Client: Here is my target, ribosome maturation factor RimM: MAARADRKVLLGVVAAAHGVRGELRIRSLCAEPADIGSYGPLSDEKGMRTFTVRPTGTSTKGDVIARIDGIADRTAAESLRGLRLYAARSRLPPPEPGEWYEDDLIGLAAHGSDGRAWGTVLAVHDFGAGTVLELSGGGHGRSFMVPFTAQAVPAVDVEGGTITVDPPAGLLEDRTGSSRRGDGQEGED

And here is the starting nanobody: EVQLVESGGRLVRTGGSLRLSCAASGSTSSLRVMGWFRQAPGKEREVVALIIASDGIAWHADFVKGRFTISRDNAKNTVYLQMNSLKPEDTAVYYCAAYDEDTAKAYWGQGTQVTVSS

Where do they meet?

Consultant: All structures and outcomes here are computed predictions about the interface, not measurements. Numbering runs sequentially along each chain. Binder V33, F37, A97, Y99, A106 and W108 surround target F127. In CDR1, R32 forms a salt bridge with target E134. CDR2 lies against target V132, R142, M145 and P147, while CDR3 reaches target R27, L29 and R84.

Client: Is the I52R, K105D variant predicted to be better, worse or tied?

Consultant: Far better, so it becomes the working design. In CDR2, R52 keeps isoleucine's contact with target M145, adding a salt bridge to E134 and hydrogen bonds to S143. In CDR3, D105 replaces a positive charge beside target R27 with a salt bridge. Either charge pairing could explain the gain.

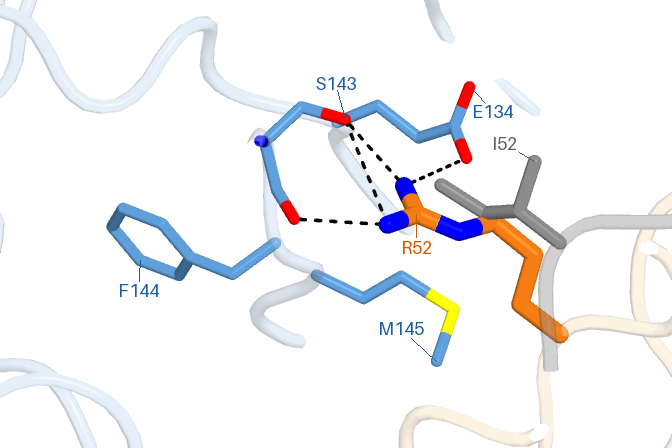
I52R beside target E134, S143 and M145, with the old side chain gray, the new one orange and target residues blue. Throughout, dashed lines are the polar contacts of just the one model drawn; the text counts only contacts that most of the models share.

Client: Would R32H with A58T be expected to bind better or worse than the working design?

Consultant: About the same, so neither is kept. H32 trades the salt bridge to target E134 for a hydrogen bond and contact with H125, perhaps an even exchange. T58 in CDR2 only grazes target M145, where alanine has no lasting contact.

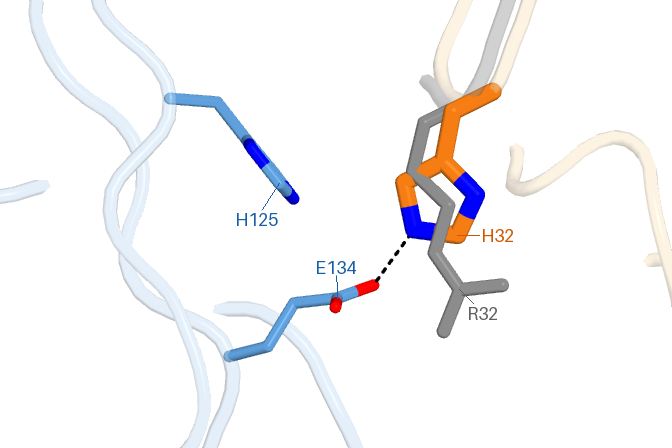
R32H beside target H125 and E134.

Client: Do R32K and W59I make a better binder in the model?

Consultant: No, a worse one. Though still positive, K32 rests on target H125 without bridging to E134. In CDR2, the smaller I59 touches target M145 and P147 but loses tryptophan's reach to P168. Either loss may matter.

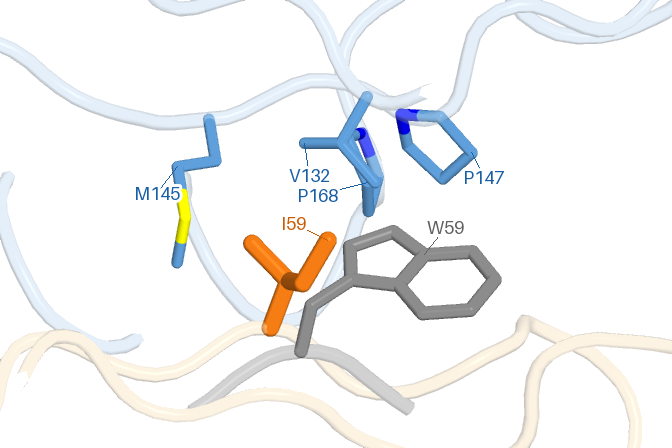
W59I beside target M145, P147 and P168.

Client: Gain, loss or no change from R32T and D105E?

Consultant: A predicted loss. Short, neutral T32 gives up the salt bridge to target E134. E105 keeps aspartate's charge, yet lies against target R27 without bridging to it.

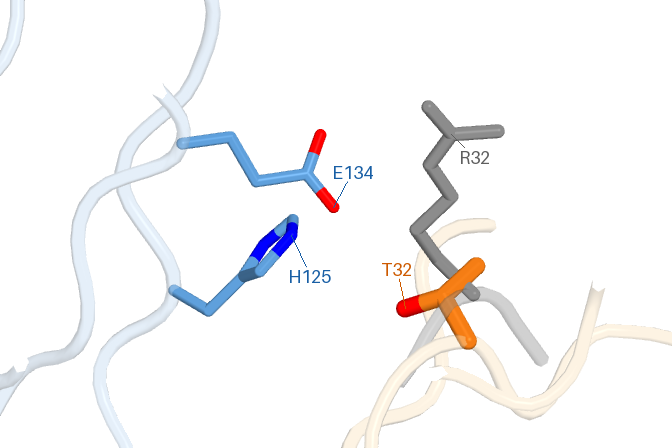
R32T beside target H125 and E134.

Client: Do V33I and T103L do anything to predicted binding?

Consultant: Yes, they strengthen it, and both join the working design. In CDR1, the larger I33 keeps target F127 and M145 and adds H125 and E134, suggesting a snugger fit. Binder D55 also gains a salt bridge to target R142. CDR3 position 103 only skims the target before and after, though it may contribute.

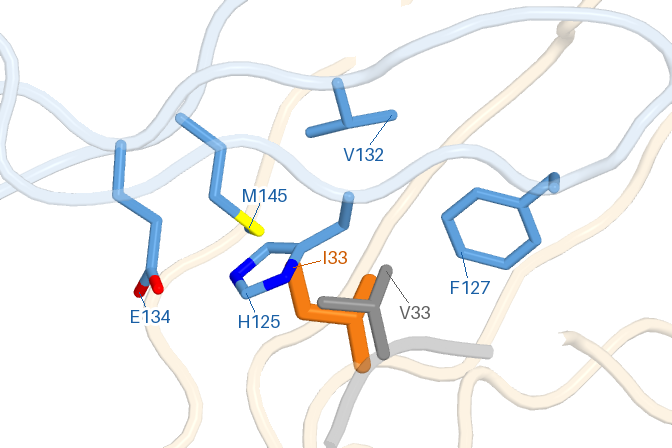
V33I beside target H125, F127, E134 and M145.

Client: Better, worse or a tie for L50G with R52L?

Consultant: Far worse, with no reliable predicted complex. Glycine removes the CDR2 side chain resting on target V132 and M145, and leucine cannot make arginine's polar bonds to target E134 and S143. Those are plausible causes, but the new contacts are unknown.

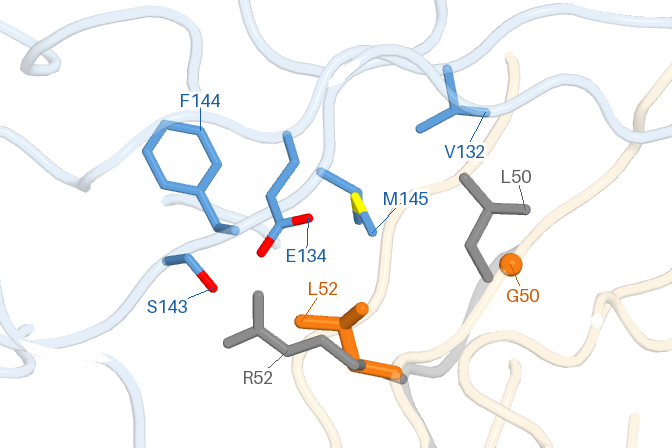
L50G and R52L with target V132, E134, S143 and M145.

Client: Would R32Q with D105Y bind better or worse?

Consultant: Worse than the working design, the model predicts. Q32 only brushes target E134, and Y105 leans on target R27, so two salt bridges give way to neutral contacts. Binder I57 also loses target R142.

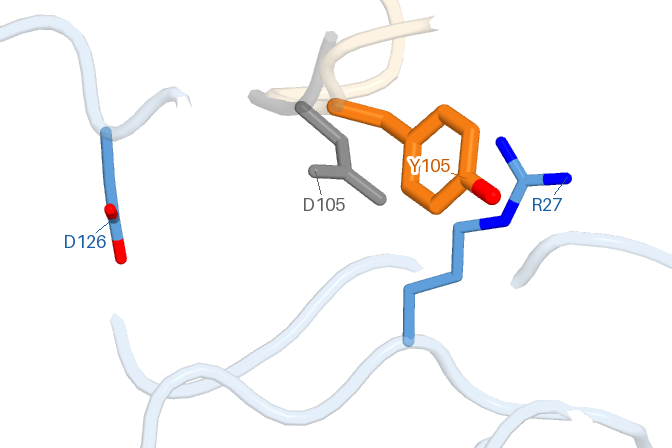
D105Y beside target R27 and D126.

Client: Do A97V and Y99F improve the binder?

Consultant: No, it is predicted to be far worse, and its placement is uncertain. In CDR3, A97 sits against target F127, and Y99 spans target H125 through F127. Valine may crowd that spot, or tyrosine's hydroxyl may matter; the contacts cannot settle it.

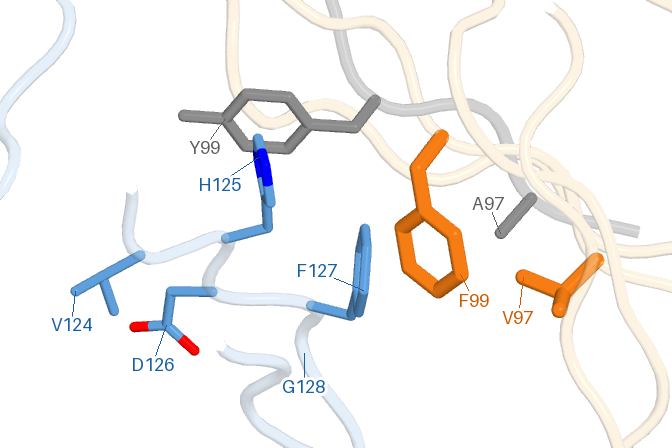
A97V and Y99F with target H125, D126 and F127.

Client: Is I33T with L50R a gain, a loss or neither?

Consultant: A large predicted loss, with no dependable binding arrangement. Binder I33 and L50 together cover hydrophobic target F127, V132 and M145. A polar threonine and a charged arginine probably suit that patch poorly.

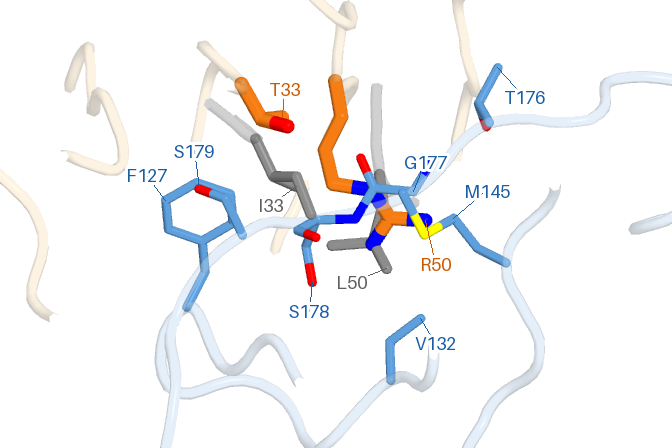
I33T and L50R with target F127, V132 and M145.

Client: Do R32Q and I57V affect binding at all?

Consultant: Yes, they weaken it in the model. Q32 again lacks the salt bridge to target E134. In CDR2, the shorter V57 leaves target R142 and only skims S143 through M145.

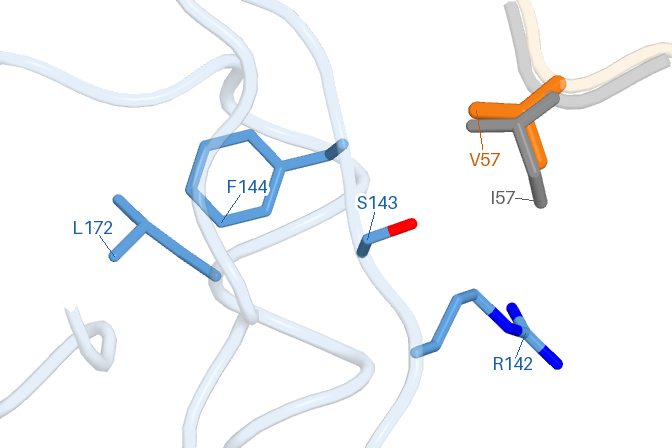
I57V beside target R142, S143 and F144.

Client: How would you tag A104K with D105R: better, worse or tie?

Consultant: Better by prediction, and both enter the working design. Where alanine makes only glancing contact, K104 in CDR3 lies along target L10, V13 and L29, forms a salt bridge with target E102, and makes backbone hydrogen bonds involving target R27 and V124. Lysine's long hydrocarbon stem and charged tip suit that mixed surface. R105 swaps the bridge to target R27 for one to D63, despite sitting near R27's like charge. Binder I33 loses its contact with target E134.

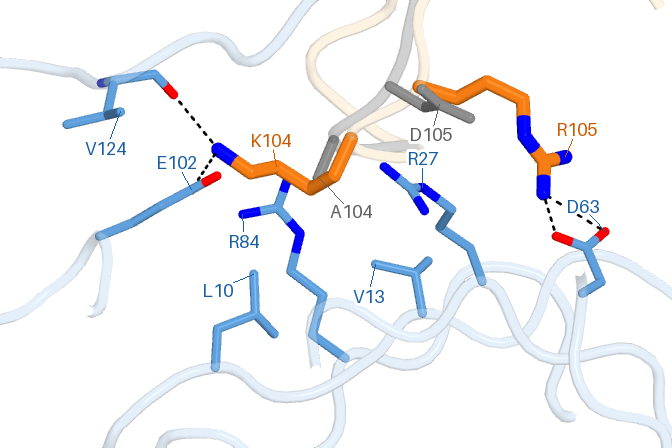
A104K and D105R among target L10, V13, R27, D63, E102 and V124.

Client: Should Y99W with K104A bind better or worse than that?

Consultant: Worse, as modelled. W99 retains tyrosine's contacts and adds a hydrogen bond to target H125. But A104 surrenders lysine's network, and binder R105 loses target D63, which seems the likelier explanation.

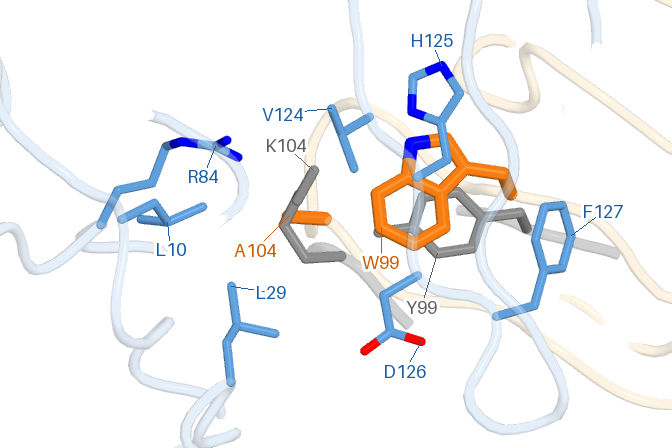
Y99W and K104A among target L10, L29, H125 and F127.

Client: Do R32Y and K104R give a better predicted binder?

Consultant: No, a worse one. Y32 replaces the salt bridge to target E134 with a hydrogen bond, much as histidine does. R104 keeps target L10 and E102 but loses V13, L29 and both hydrogen bonds, suggesting that charge alone cannot replace lysine's fit.

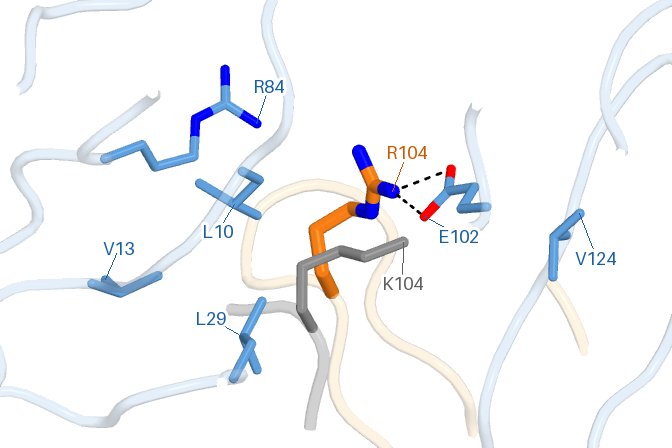
K104R among target L10, V13, L29 and E102.

Client: Gain, loss or no change from L103T and K104R?

Consultant: A computed loss. Binder position 103 remains marginal to the interface. R104 again sheds lysine's hydrogen bonds and some packing, and here approaches target R84, which may repel it.

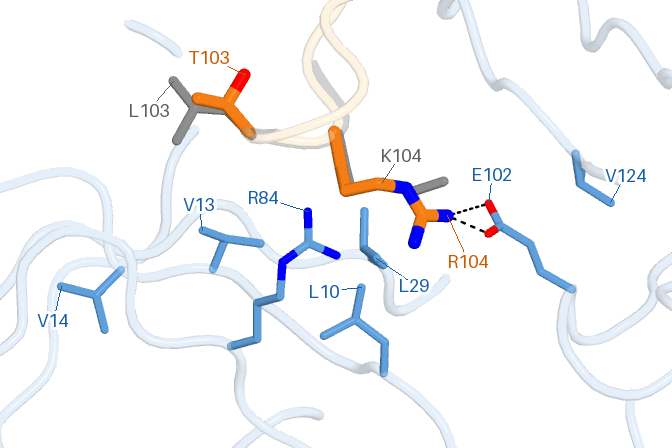
L103T and K104R among target L10, V13, R84 and E102.

Client: Does anything happen to binding with R32G and I51P?

Consultant: Yes, it is expected to weaken. G32 has no lasting target contact, while P51, like isoleucine, just grazes target M145. The nanobody shifts, and despite new contacts elsewhere, binder positions 32 and 52 both lose their bridges to target E134. Proline may also distort CDR2.

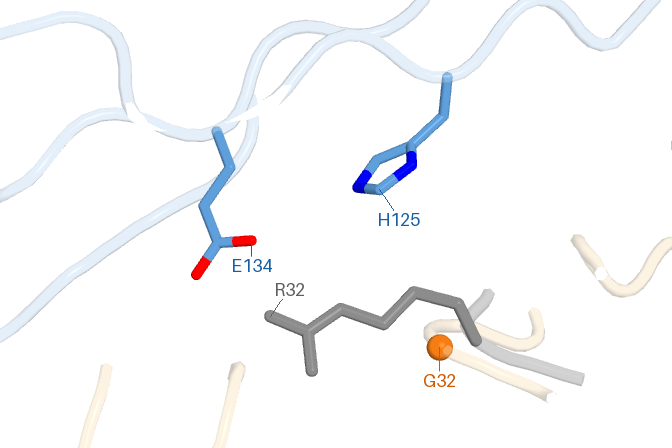
R32G beside target H125 and E134.

Client: Better, worse or tied for R32K with I57P?

Consultant: Predicted worse. K32 loses target E134 and finds no stable partner. P57 moves from target R142 to L171, and binder R52 loses its hydrogen bond to the target S143 backbone, perhaps because proline constrains the loop.

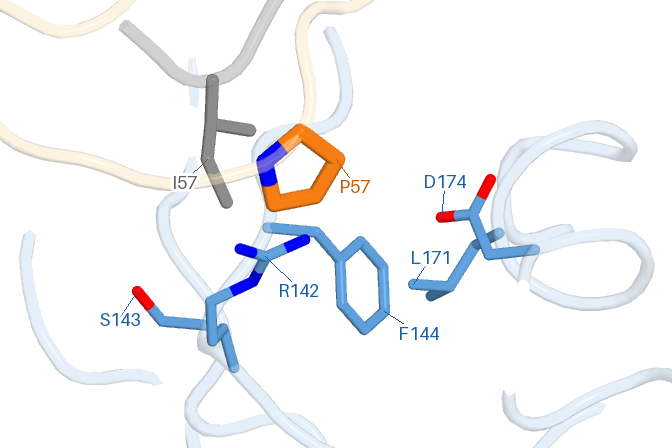
I57P beside target R142, S143 and L171.

Client: Would R32H with I57Y bind better or worse?

Consultant: Neither; predicted binding is about the same, and the working design stands. H32 again hydrogen-bonds to target E134 and touches H125. Y57 keeps target R142 and adds F144 and M145, while binder R52 loses M145. These trades may cancel.

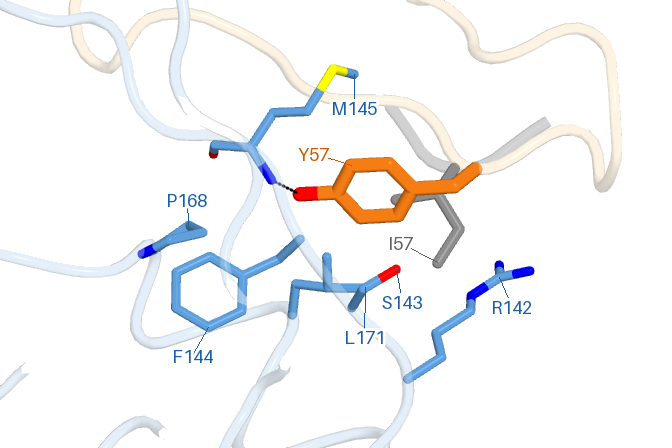
I57Y beside target R142, F144 and M145.

Client: Do I33R and Y99W make it a better binder?

Consultant: No, a far worse one in the prediction. R33 hydrogen-bonds to target H125 but abandons F127 and M145, and W99 loses target H125. The nanobody shifts, costing binder R52 and W59 contacts too. Putting charge at the hydrophobic patch is a plausible cause, though tryptophan's bulk may contribute.

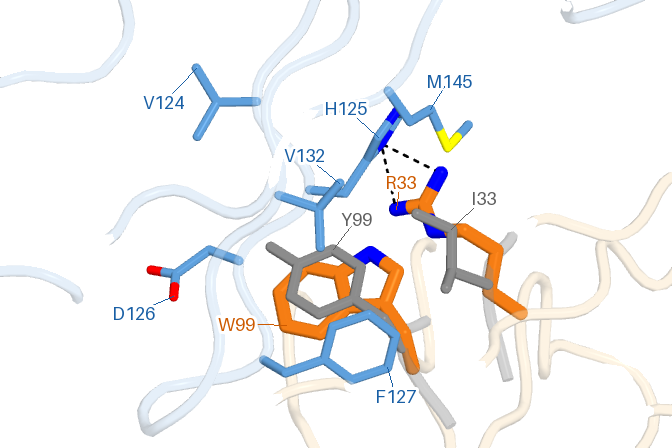
I33R and Y99W among target H125, D126, F127 and M145.

Client: Which design comes out best overall?

Consultant: The one carrying V33I, I52R, T103L, A104K and K105R relative to the start, which it far surpasses in predicted binding: EVQLVESGGRLVRTGGSLRLSCAASGSTSSLRIMGWFRQAPGKEREVVALIRASDGIAWHADFVKGRFTISRDNAKNTVYLQMNSLKPEDTAVYYCAAYDEDLKRAYWGQGTQVTVSS

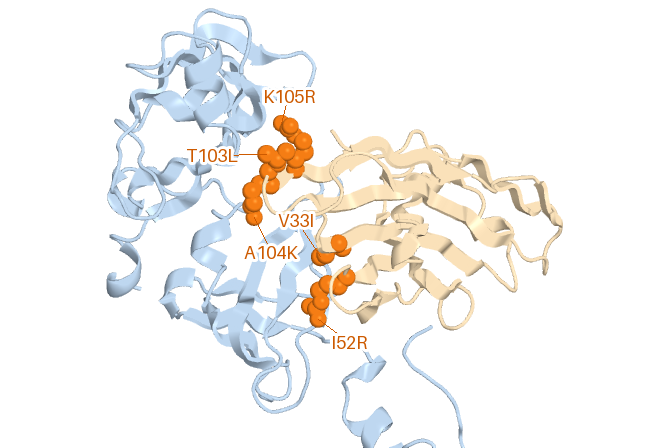
The final complex, with the target pale blue, the binder pale orange and side chains differing from the start as orange spheres.

Client: So what does this target want from a binder?

Consultant: The changes come in pairs, so individual preferences are inferred. The predictions favor hydrophobic cover over target F127, V132 and M145, from binder I33, L50, small A97 and aromatic F37, Y99 and W108, with W59 reaching target P147 and P168.

Around that core, they favor arginines at binder 32 and 52 facing target E134, with histidine apparently tolerated at 32. Binder 104 does best as lysine, combining packing with a bridge to target E102. At binder 105, aspartate and arginine each appear in an improved variant, each with a salt-bridge partner.

They disfavor variants that put polar or charged side chains at binder 33 or 50, strip the side chain from 50, alter A97 and Y99 together, introduce proline into CDR2, or give up polar bonds to target E134. Matching charge is no guarantee either: variants with lysine at binder 32 or arginine at 104 consistently fare worse.